The target is NADH-quinone oxidoreductase subunit E: MTPTLEKAANKRIAQYPDDQRRSAVLPLLHEVQHRHGFISPESIEWVAEKLGIAAIKVVEVVTFYPGFRQKAPGKLHFRVCRTLSCAMGGSYELMGKLCELTGIDRGSADTHKDPISVSPCGSYSVEYAECLASCGTAPVCLVNDDFHEGVTPEKAESLITQYES

The starting binder is an antibody Fv with a heavy chain (HC) and a light chain (LC): VH: EVQLVESGGGLVQPKGSLKLSCATSGFLLLLYHMHWVRQAPGKDLEWVARIDSESYDYATYYAASVKDRITISRDDSQSMLYLEMNSLRSEDTAMYYCVRVQDLDGHFAMLFWGQGTTLTVSS VL: EIQMTQTTSSLSASLGDRVTISCRASQDVRKNVNWYQQQPDGAVKLLIYYASSLASGVPSRFSGSGSGTDYSLTITNLEQEDIATYFCQQHYGAVDTFGGGTKLEIK

The predicted pose of the binder on its target:
């Protein structure tokens, strides 16, 4: 874990009496997800060790609260807008092409707690996003945090290549 | 602290069956993707199968050469990974490695390897 | 399945040398190539991931490069401990494949 995360964790733990340190589990998990974007296996084990509780108890908390992510976003993470205007502009086709190019099988992702789908290699991930506030330039998507407009399925491969150089 | 210990190898007749085991320790198995990789004597490494972690719904994948004959499974409560092999052939003779995958900067790689267990299919 | 070809099956070099091991994929794998070192006793270690990223604890004299279908591993200032077999691996799709390996010997 980074020195910055260690410092933040120690500060959160210090807010609790010594006999109530396990009460910091939620604050620690929020610090981890804020910095890492998800709750990694290593983070779960680190939180468990830091608080002196079984790792499975940390897993129970992560799985109980809907805001925590357990699937690692890939190095290239695509968020495809699927508002009505984007759907009519081809967002489902864009998602399909991205999955084809990256080897992602979304399976039943639309019904999962965690909507992210990750390629077998771990390098790519996709999810739908609701409104991205650009209905006139559909389809739109984010690549990591970069906003892209007019992303037709034909442009998907060049979009991926743009980030891999 | 991460340890992967394979067992269950040995001598088997053609068309026989065998179940390999991998005892894991030093980590909570349910959190990790796991692979089996094999190597015939004097040959290259060959990926055999993978099973994803609980959060990835335990998805399984198999090499075409072993599909329909091999089943990967796990028992997270016992910290065990398994490879069940049926209809064994001479080309299945190999050292079998248990492997834990690691996410390295958004990329999966085979970072932790066991010592291996040897399966020999008699001719 | 994507094939990974290492045309050089064995390589002899002297201590202190620079060696390059090549690996070719049968299709574009978009840098999803890892490199592994297998010691003579069979122990396997990750060296390079995502074509060029150095795994933790691996000496900086190891480096990887490549894109598309062509990838290479370079070892500079060759040391006795580098006697091993080196495998490339594509990890692009659901099915992984390894190259045939390159055995490095010191002479």
């Amino acid at each position: 874990m980074t020195p910055t995360l260690e410092k933040a964790a120690n500060k959160r733990i210090a807010q609790y009496p010594d006999d109530q340190r396990r009460s910091a589990v939620l604050p620690l998990l929020h610090e981890v997800q804020h910095r890492h974007g998800f709750i990694s296996p290593e983070s779960i084990e680190w939180v468990a060790e830091k608080l002196g509780i079984a790792a499975i108890k940390v897993v129970e908390v992560v799985t109980f609260y809907p805001g925590f992510r357990q699937k690692a976003p890939g190095k290239l993470h695509f968020r495809v807008c699927r508002t009505l205007s984007c759907a009519m502009g081809g967002s489902y086709e864009l998602m399909g092409k991205l999955c084809e190019l990256t080897g992602i099988d979304r399976g039943s992702a639309d019904t999962h707690k965690d909507p992210i789908s990750v390629s077998p290699c771990g390098s790519y991930s996709v999810e739908y996003a609701e409104c991205l506030a650009s209905c006139g330039t559909a389809p739109v998507c984010l690549v990591n945090d970069d906003f892209h407009e007019g992303v037709t399925p034909e442009k998907a491969e060049s979009l991926i290549t743009q980030y891999e150089s | 602290e991460v340890q992967l210990v394979e067992s269950g190898g040995g001598l088997v007749q053609p068309k026989g069956s065998l179940k390999l085991s991998c005892a894991t320790s030093g980590f909570l198995l349910l959190l990790y993707h796991m692979h089996w990789v094999r190597q015939a004597p004097g040959k290259d490494l060959e990926w055999v199968a993978r099973i994803d972690s609980e959060s990835y719904d335990y998805a399984t994948y198999y090499a075409a050469s072993v599909k329909d004959r091999i089943t990967i499974s796990r028992d997270d409560s016992q910290s065990m990974l398994y490879l069940e092999m049926n209809s064994l052939r001479s080309e299945d003779t190999a050292m079998y490695y248990c492997v834990r995958v690691q996410d390295l900067d958004g990329h999966f790689a085979m970072l932790f390897w066991g010592q291996g267990t040897t399966l020999t299919v008699s001719s | 399945e994507i094939q990974m070809t290492q045309t050089t099956s064995s390589l002899s070099a002297s201590l202190g040398d620079r060696v390059t091991i090549s690996c070719r994929a049968s299709q574009d794998v978009r840098k999803n190539v890892n490199w592994y070192q297998q010691q003579p006793d069979g122990a396997v270690k990750l060296l390079i991931y995502y074509a060029s990223s150095l795994a933790s604890g691996v000496p900086s004299r190891f480096s990887g490069s490549g894109s598309g279908t062509d990838y290479s591993l370079t070892i500079t200032n060759l040391e006795q401990e580098d006697i091993a077999t080196y495998f490339c691996q594509q990890h692009y799709g659901a099915v992984d494949t390894f190259g045939g390996g390159t055995k490095l010997e010191i002479k």

Antibody residues are labelled HC or LC and numbered sequentially along each chain; residues without a chain label belong to the target. At the starting site, HC CDR1 meets a helical patch around Pro41 and Ile56, while HC CDR2 lies against Gln70, Lys71 and Ala72. Both CDR3 loops converge on the Pro120–Ser123 loop, and LC CDR1 reaches the acidic Glu157 and Glu164. Nothing here is measured in a laboratory: structures and outcomes alike are computed.

Provided HC S55I and HC D105G are present, the binder's predicted hold stays about the same. HC Ile55 keeps the serine's contact with Gln70 and adds Lys71, while HC Gly105, like the aspartate, only grazes Lys75. The extra contact brings no evident net benefit, and the starting design stays.

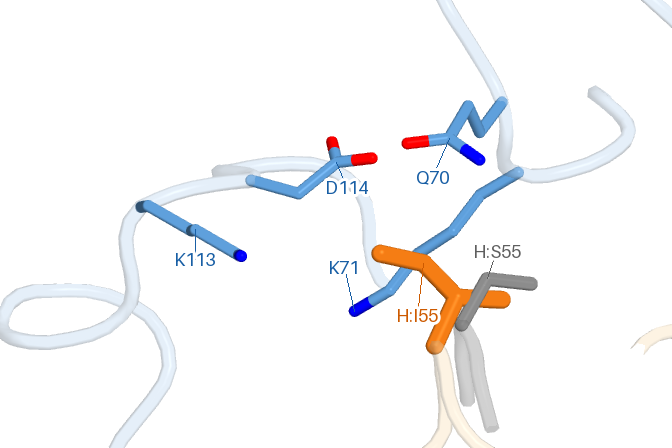
HC S55I near Gln70 and Lys71, with the old side chain gray, the new one orange and target residues blue. Dashes in these pictures mark polar contacts in a single prediction; the discussion ignores those that don't recur across predictions.

The predicted consequence of HC L31I with LC R30N is weakened binding. HC Ile31 still rests against Pro41 and Ile44. LC Arg30, however, lay against Tyr124 and formed salt bridges with Glu157 and Glu164, whereas the short, neutral asparagine merely brushes Glu164. Lost charge pairing is the likelier cause, though HC CDR3 also loses its hydrogen bonds to Ser123. The pair is dropped.

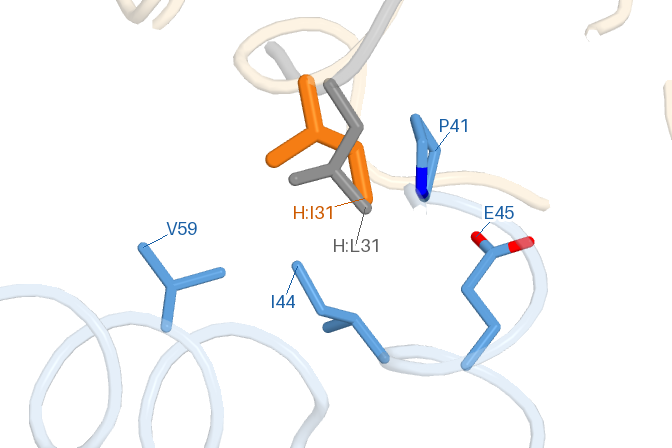
HC L31I with Pro41, Ile44, Glu45 and Val59.

Once HC Y32W and HC Y56T are made, the modelled interaction is undermined. HC Trp32 meets Pro41 as the tyrosine did. HC Tyr56 had nestled against Lys71 and Val118 and hydrogen-bonded to the Ala72 backbone, and threonine, apparently too short, keeps none of this. Neither substitution is retained.

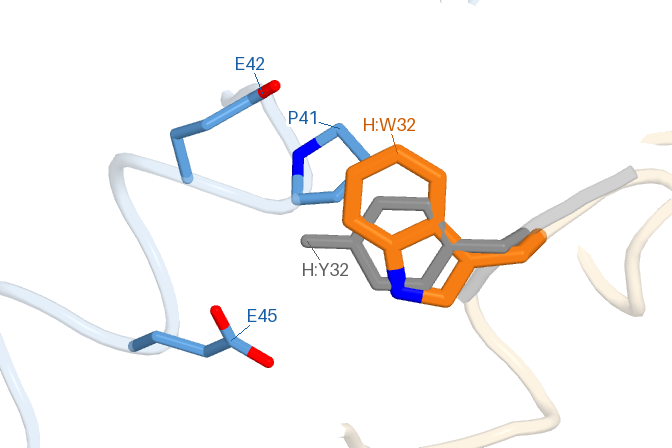
HC Y32W with Pro41, Glu42 and Glu45.

The candidate carrying HC Y32L and LC N32D is predicted to bind far less tightly than the best design so far. Originally, HC Tyr32 covers Pro41, and LC Asn32 touches Cys121 and hydrogen-bonds to Ser123. The substitutions remove an aromatic ring and add a negative charge, but no reliable binding arrangement emerges to show which matters. Both are discarded.

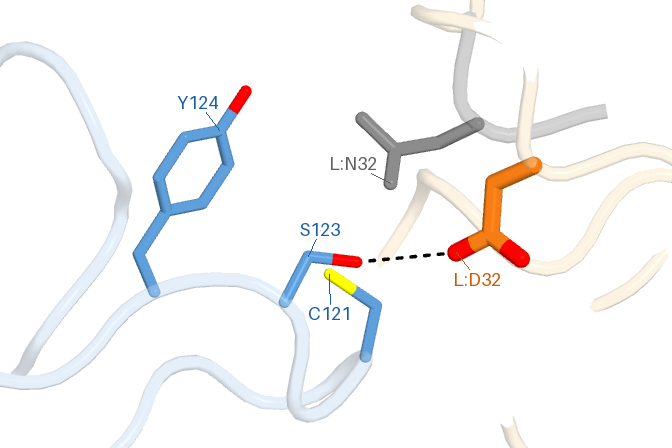
LC N32D with Cys121, Ser123 and Tyr124.

Pairing HC Y32L with LC Y50N gives a large loss in predicted affinity. HC Leu32 hardly reaches Pro41, and LC position 50 trades faint contacts with Ser123 and Glu164 for one with Lys75. Contacts with Ile56, Ser123 and Pro120 are lost elsewhere. Two large losses now share HC Y32L, suggesting that the ring matters, although the substitution is never tested alone. The starting design remains.

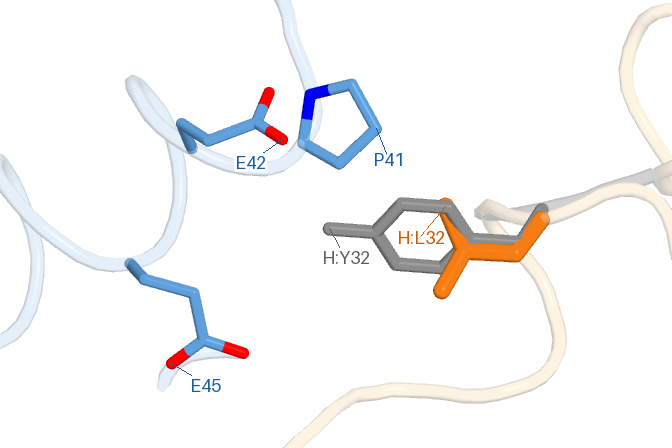
HC Y32L with Pro41, Glu42 and Glu45.

Judged against the best design so far, the candidate with HC L28F and LC Y92F has a firmer predicted hold. HC Phe28 gives up a backbone hydrogen bond to Glu45 but extends the leucine's contacts with Ala55 and Ile56 to Val59. LC Phe92 lacks the hydroxyl that bonded to the Leu101 backbone and makes only light contacts. Fuller coverage of the hydrophobic patch may explain the gain, as may a new salt bridge from HC Asp105 to Lys75. Both substitutions are carried forward.

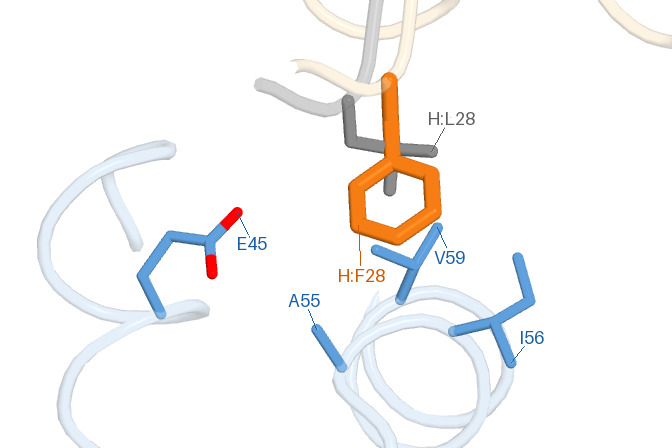
HC L28F with Glu45, Ala55, Ile56 and Val59.

With HC L31I and HC Y56G in place, the hold is expected to loosen sharply. The complex cannot be modelled with confidence, so the new contacts are unknown. Isoleucine at HC position 31 earlier preserved contact with Pro41 and Ile44, which casts suspicion on the glycine: it leaves no side chain to lie against Lys71 and Val118. The pair is set aside.

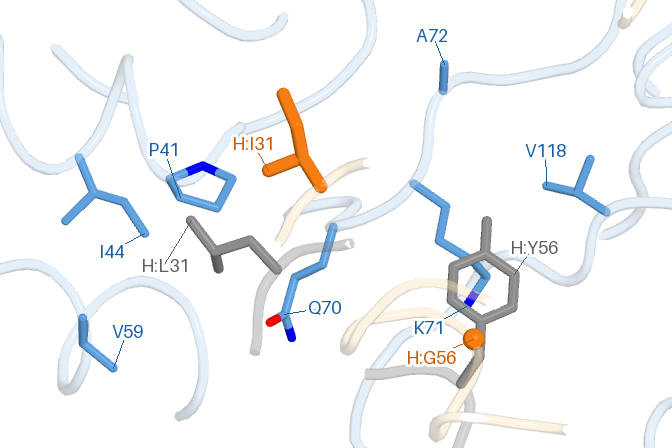
HC L31I and HC Y56G with Pro41, Ile44, Lys71 and Val118.

The computed consequence of HC Y56E with LC Y50A is greatly weakened binding, again without a dependable structure. Glutamate might seem a good partner for Lys71, but it is a poor replacement for a ring that also covers the nonpolar Val118. LC Tyr50 only skimmed Ser123, though its removal may contribute. Neither substitution is kept.

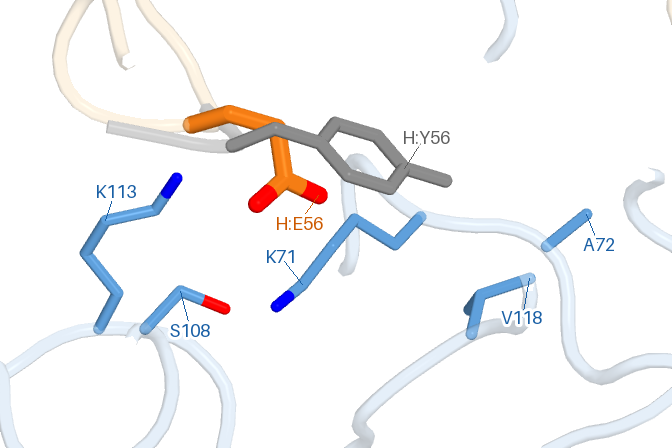
HC Y56E with Lys71, Ala72, Lys113 and Val118.

Once LC H91N and LC G93R are made, the predicted interaction is strengthened. LC Asn91 keeps the histidine's contact with Cys121 and adds a hydrogen bond between their backbones. Where glycine only brushed Pro120, LC Arg93 reaches Gly103 and bonds to the Glu100 backbone. These gains, plus a contact between LC Phe92 and Thr102, seem to outweigh the lost bond from HC Arg50 to Pro120. This becomes the best design so far.

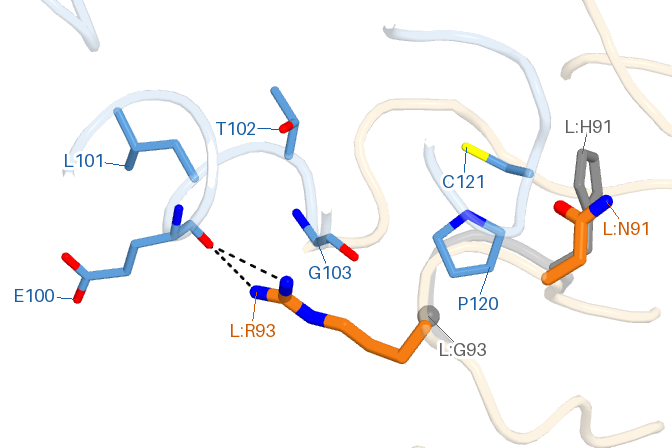
LC G93R and LC H91N with Glu100, Gly103, Pro120 and Cys121.

The complex with the HC G106I and LC F92P candidate is modelled as much less tight. HC Gly106 sat lightly between the Pro73–Lys75 stretch and Gly122–Ser123; isoleucine presses against Gly74 and Lys75. LC Pro92 loses the ring's contact with Thr102. Hydrogen bonds to His112 and Glu42 disappear while others form, so added bulk or a constrained backbone may be shifting the loops. The candidate is dropped.

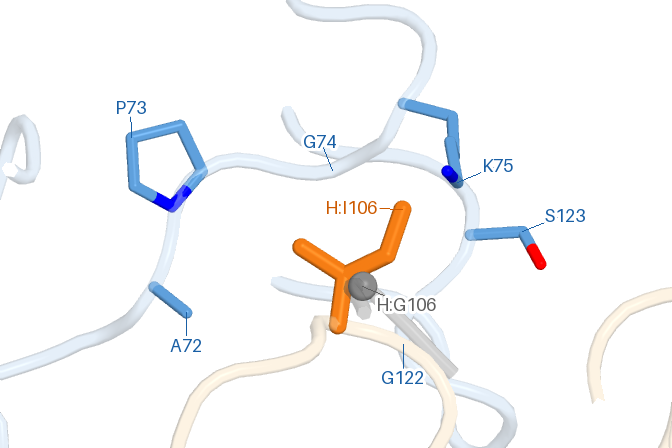
HC G106I with Pro73, Gly74, Lys75, Gly122 and Ser123.

The combination of HC D103I and HC A109E brings a gain in predicted affinity. HC Asp103 only grazed Phe38 and Ala72, whereas isoleucine settles against Ala72, a better match for a nonpolar surface. HC position 109 has no lasting target contact before or after, so contacts do not explain its role. Elsewhere, HC Phe28 and HC Tyr32 gain hydrogen bonds to Glu45, while LC Asn91 loses its bond to Cys121. Both substitutions are carried forward.

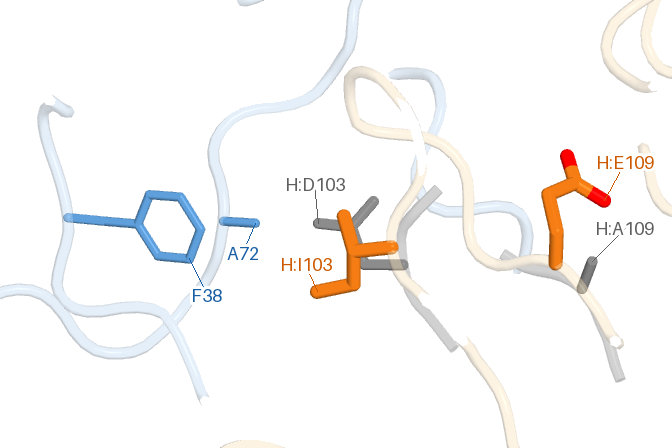
HC D103I and HC A109E with Phe38 and Ala72.

Compared with the best design so far, the HC F28M and HC R50Y candidate has a looser predicted hold. HC Met28 retains Ala55 and Ile56 but loses Val59 and the backbone bond to Glu45. HC Arg50, which had regained its hydrogen bond to the Pro120 backbone, gives way to a tyrosine that scarcely meets that residue. Either loss could be responsible, and neither substitution is kept.

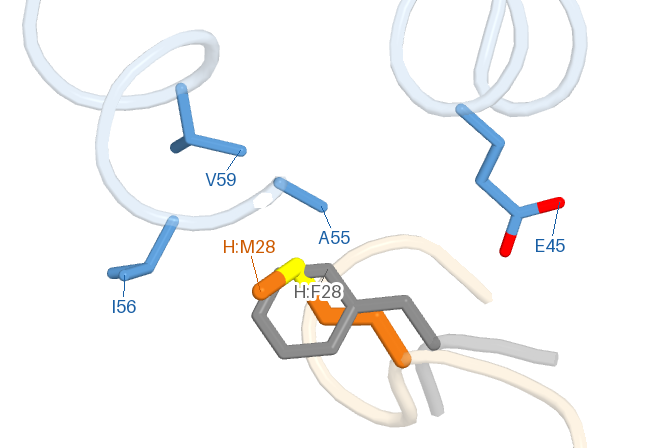
HC F28M with Glu45, Ala55, Ile56 and Val59.

When HC L31N and LC Y50F are present, the modelled hold loosens greatly. HC Leu31 lay against Pro41, Ile44 and Glu45; the polar asparagine only skims Pro41 and Glu42, and HC Phe28 comes away from Glu45, Ala55 and Ile56. LC position 50 remains marginal, so disruption of the hydrophobic cluster is the likelier explanation. The pair is discarded.

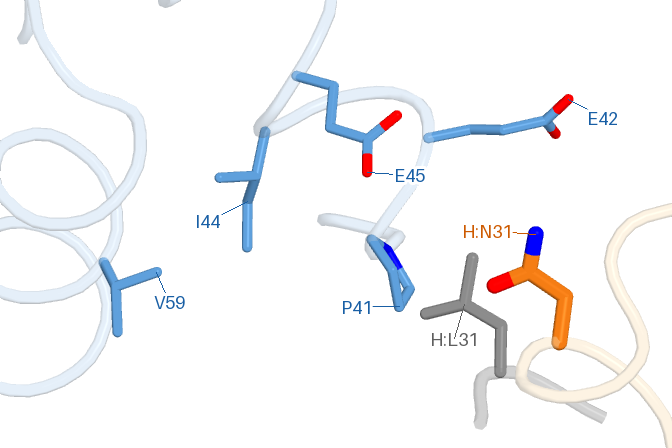
HC L31N with Pro41, Glu42, Ile44 and Glu45.

The expected consequence of LC K31Y with LC N32Q is preserved binding. LC Tyr31 stays against Glu164 and adds Ser165, but loses the lysine's hydrogen bond to the Glu164 backbone. LC Gln32 keeps the bond to Ser123 but not the one to Tyr124, and LC Arg93 lets go of Glu100 and Gly103. The contacts do not show why these losses cost so little. The best design so far is unchanged.

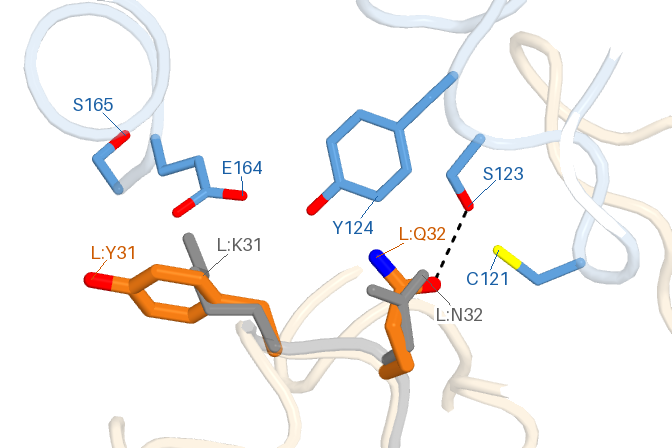
LC N32Q and LC K31Y with Ser123, Tyr124, Glu164 and Ser165.

Once HC R50N and LC N32D are made, the computed interaction is undermined. HC Asn50, shorter than arginine, loses the bond to Pro120 and has no stable target contact. LC Asp32 touches Cys121 and bonds to Ser123, but no longer to Tyr124, and HC Asp57 loses its bond to His112. These lost hydrogen bonds plausibly account for the decline, and the pair is not retained.

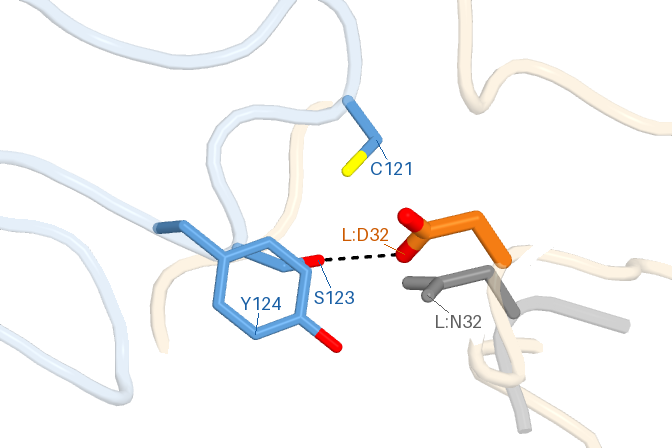
LC N32D with Cys121, Ser123 and Tyr124.

The best design overall carries HC L28F, D103I and A109E with LC H91N, Y92F and G93R. It has a confidently modelled interface and is predicted to bind far better than the start. Its sequence is: VH: EVQLVESGGGLVQPKGSLKLSCATSGFFLLLYHMHWVRQAPGKDLEWVARIDSESYDYATYYAASVKDRITISRDDSQSMLYLEMNSLRSEDTAMYYCVRVQILDGHFEMLFWGQGTTLTVSS VL: EIQMTQTTSSLSASLGDRVTISCRASQDVRKNVNWYQQQPDGAVKLLIYYASSLASGVPSRFSGSGSGTDYSLTITNLEQEDIATYFCQQNFRAVDTFGGGTKLEIK

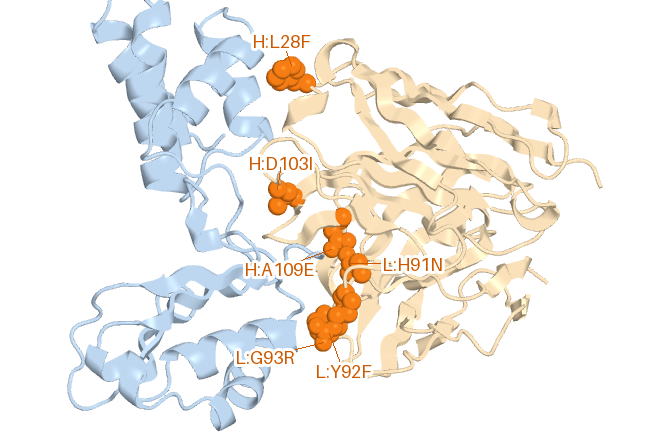
The final complex, with the target pale blue, the binder pale orange and the side chains that differ from the start as orange spheres.

Because the substitutions came in pairs, individual preferences remain inferences. On the helical patch, the predictions favor hydrophobic coverage: phenylalanine at HC 28 over Ala55, Ile56 and Val59, leucine at HC 31 against Pro41 and Ile44, and tyrosine at HC 32 meeting Pro41 and Glu45. They also favor tyrosine at HC 56 against Lys71 and Val118, and nonpolar isoleucine at HC 103 beside Ala72.

Around the Pro120–Tyr124 stretch, the favored design combines the rings of HC Phe108 and LC Phe92 with hydrogen bonds from HC Arg50, HC His107 and a neutral amide at LC 32. At the edges, LC Arg30 pairs with Glu157 and Glu164, HC Asp105 pairs with Lys75, and LC Arg93 reaches the Glu100 backbone, though that last contact appears dispensable.

The predictions disfavor candidates that remove the ring at HC 32 or HC 56, put a polar residue at HC 31, give up the arginine at LC 30 or HC 50, place aspartate at LC 32, or combine bulk at HC 106 with proline at LC 92. LC Tyr50 also merits caution: despite its faint contacts, every candidate replacing it is predicted to bind far more weakly.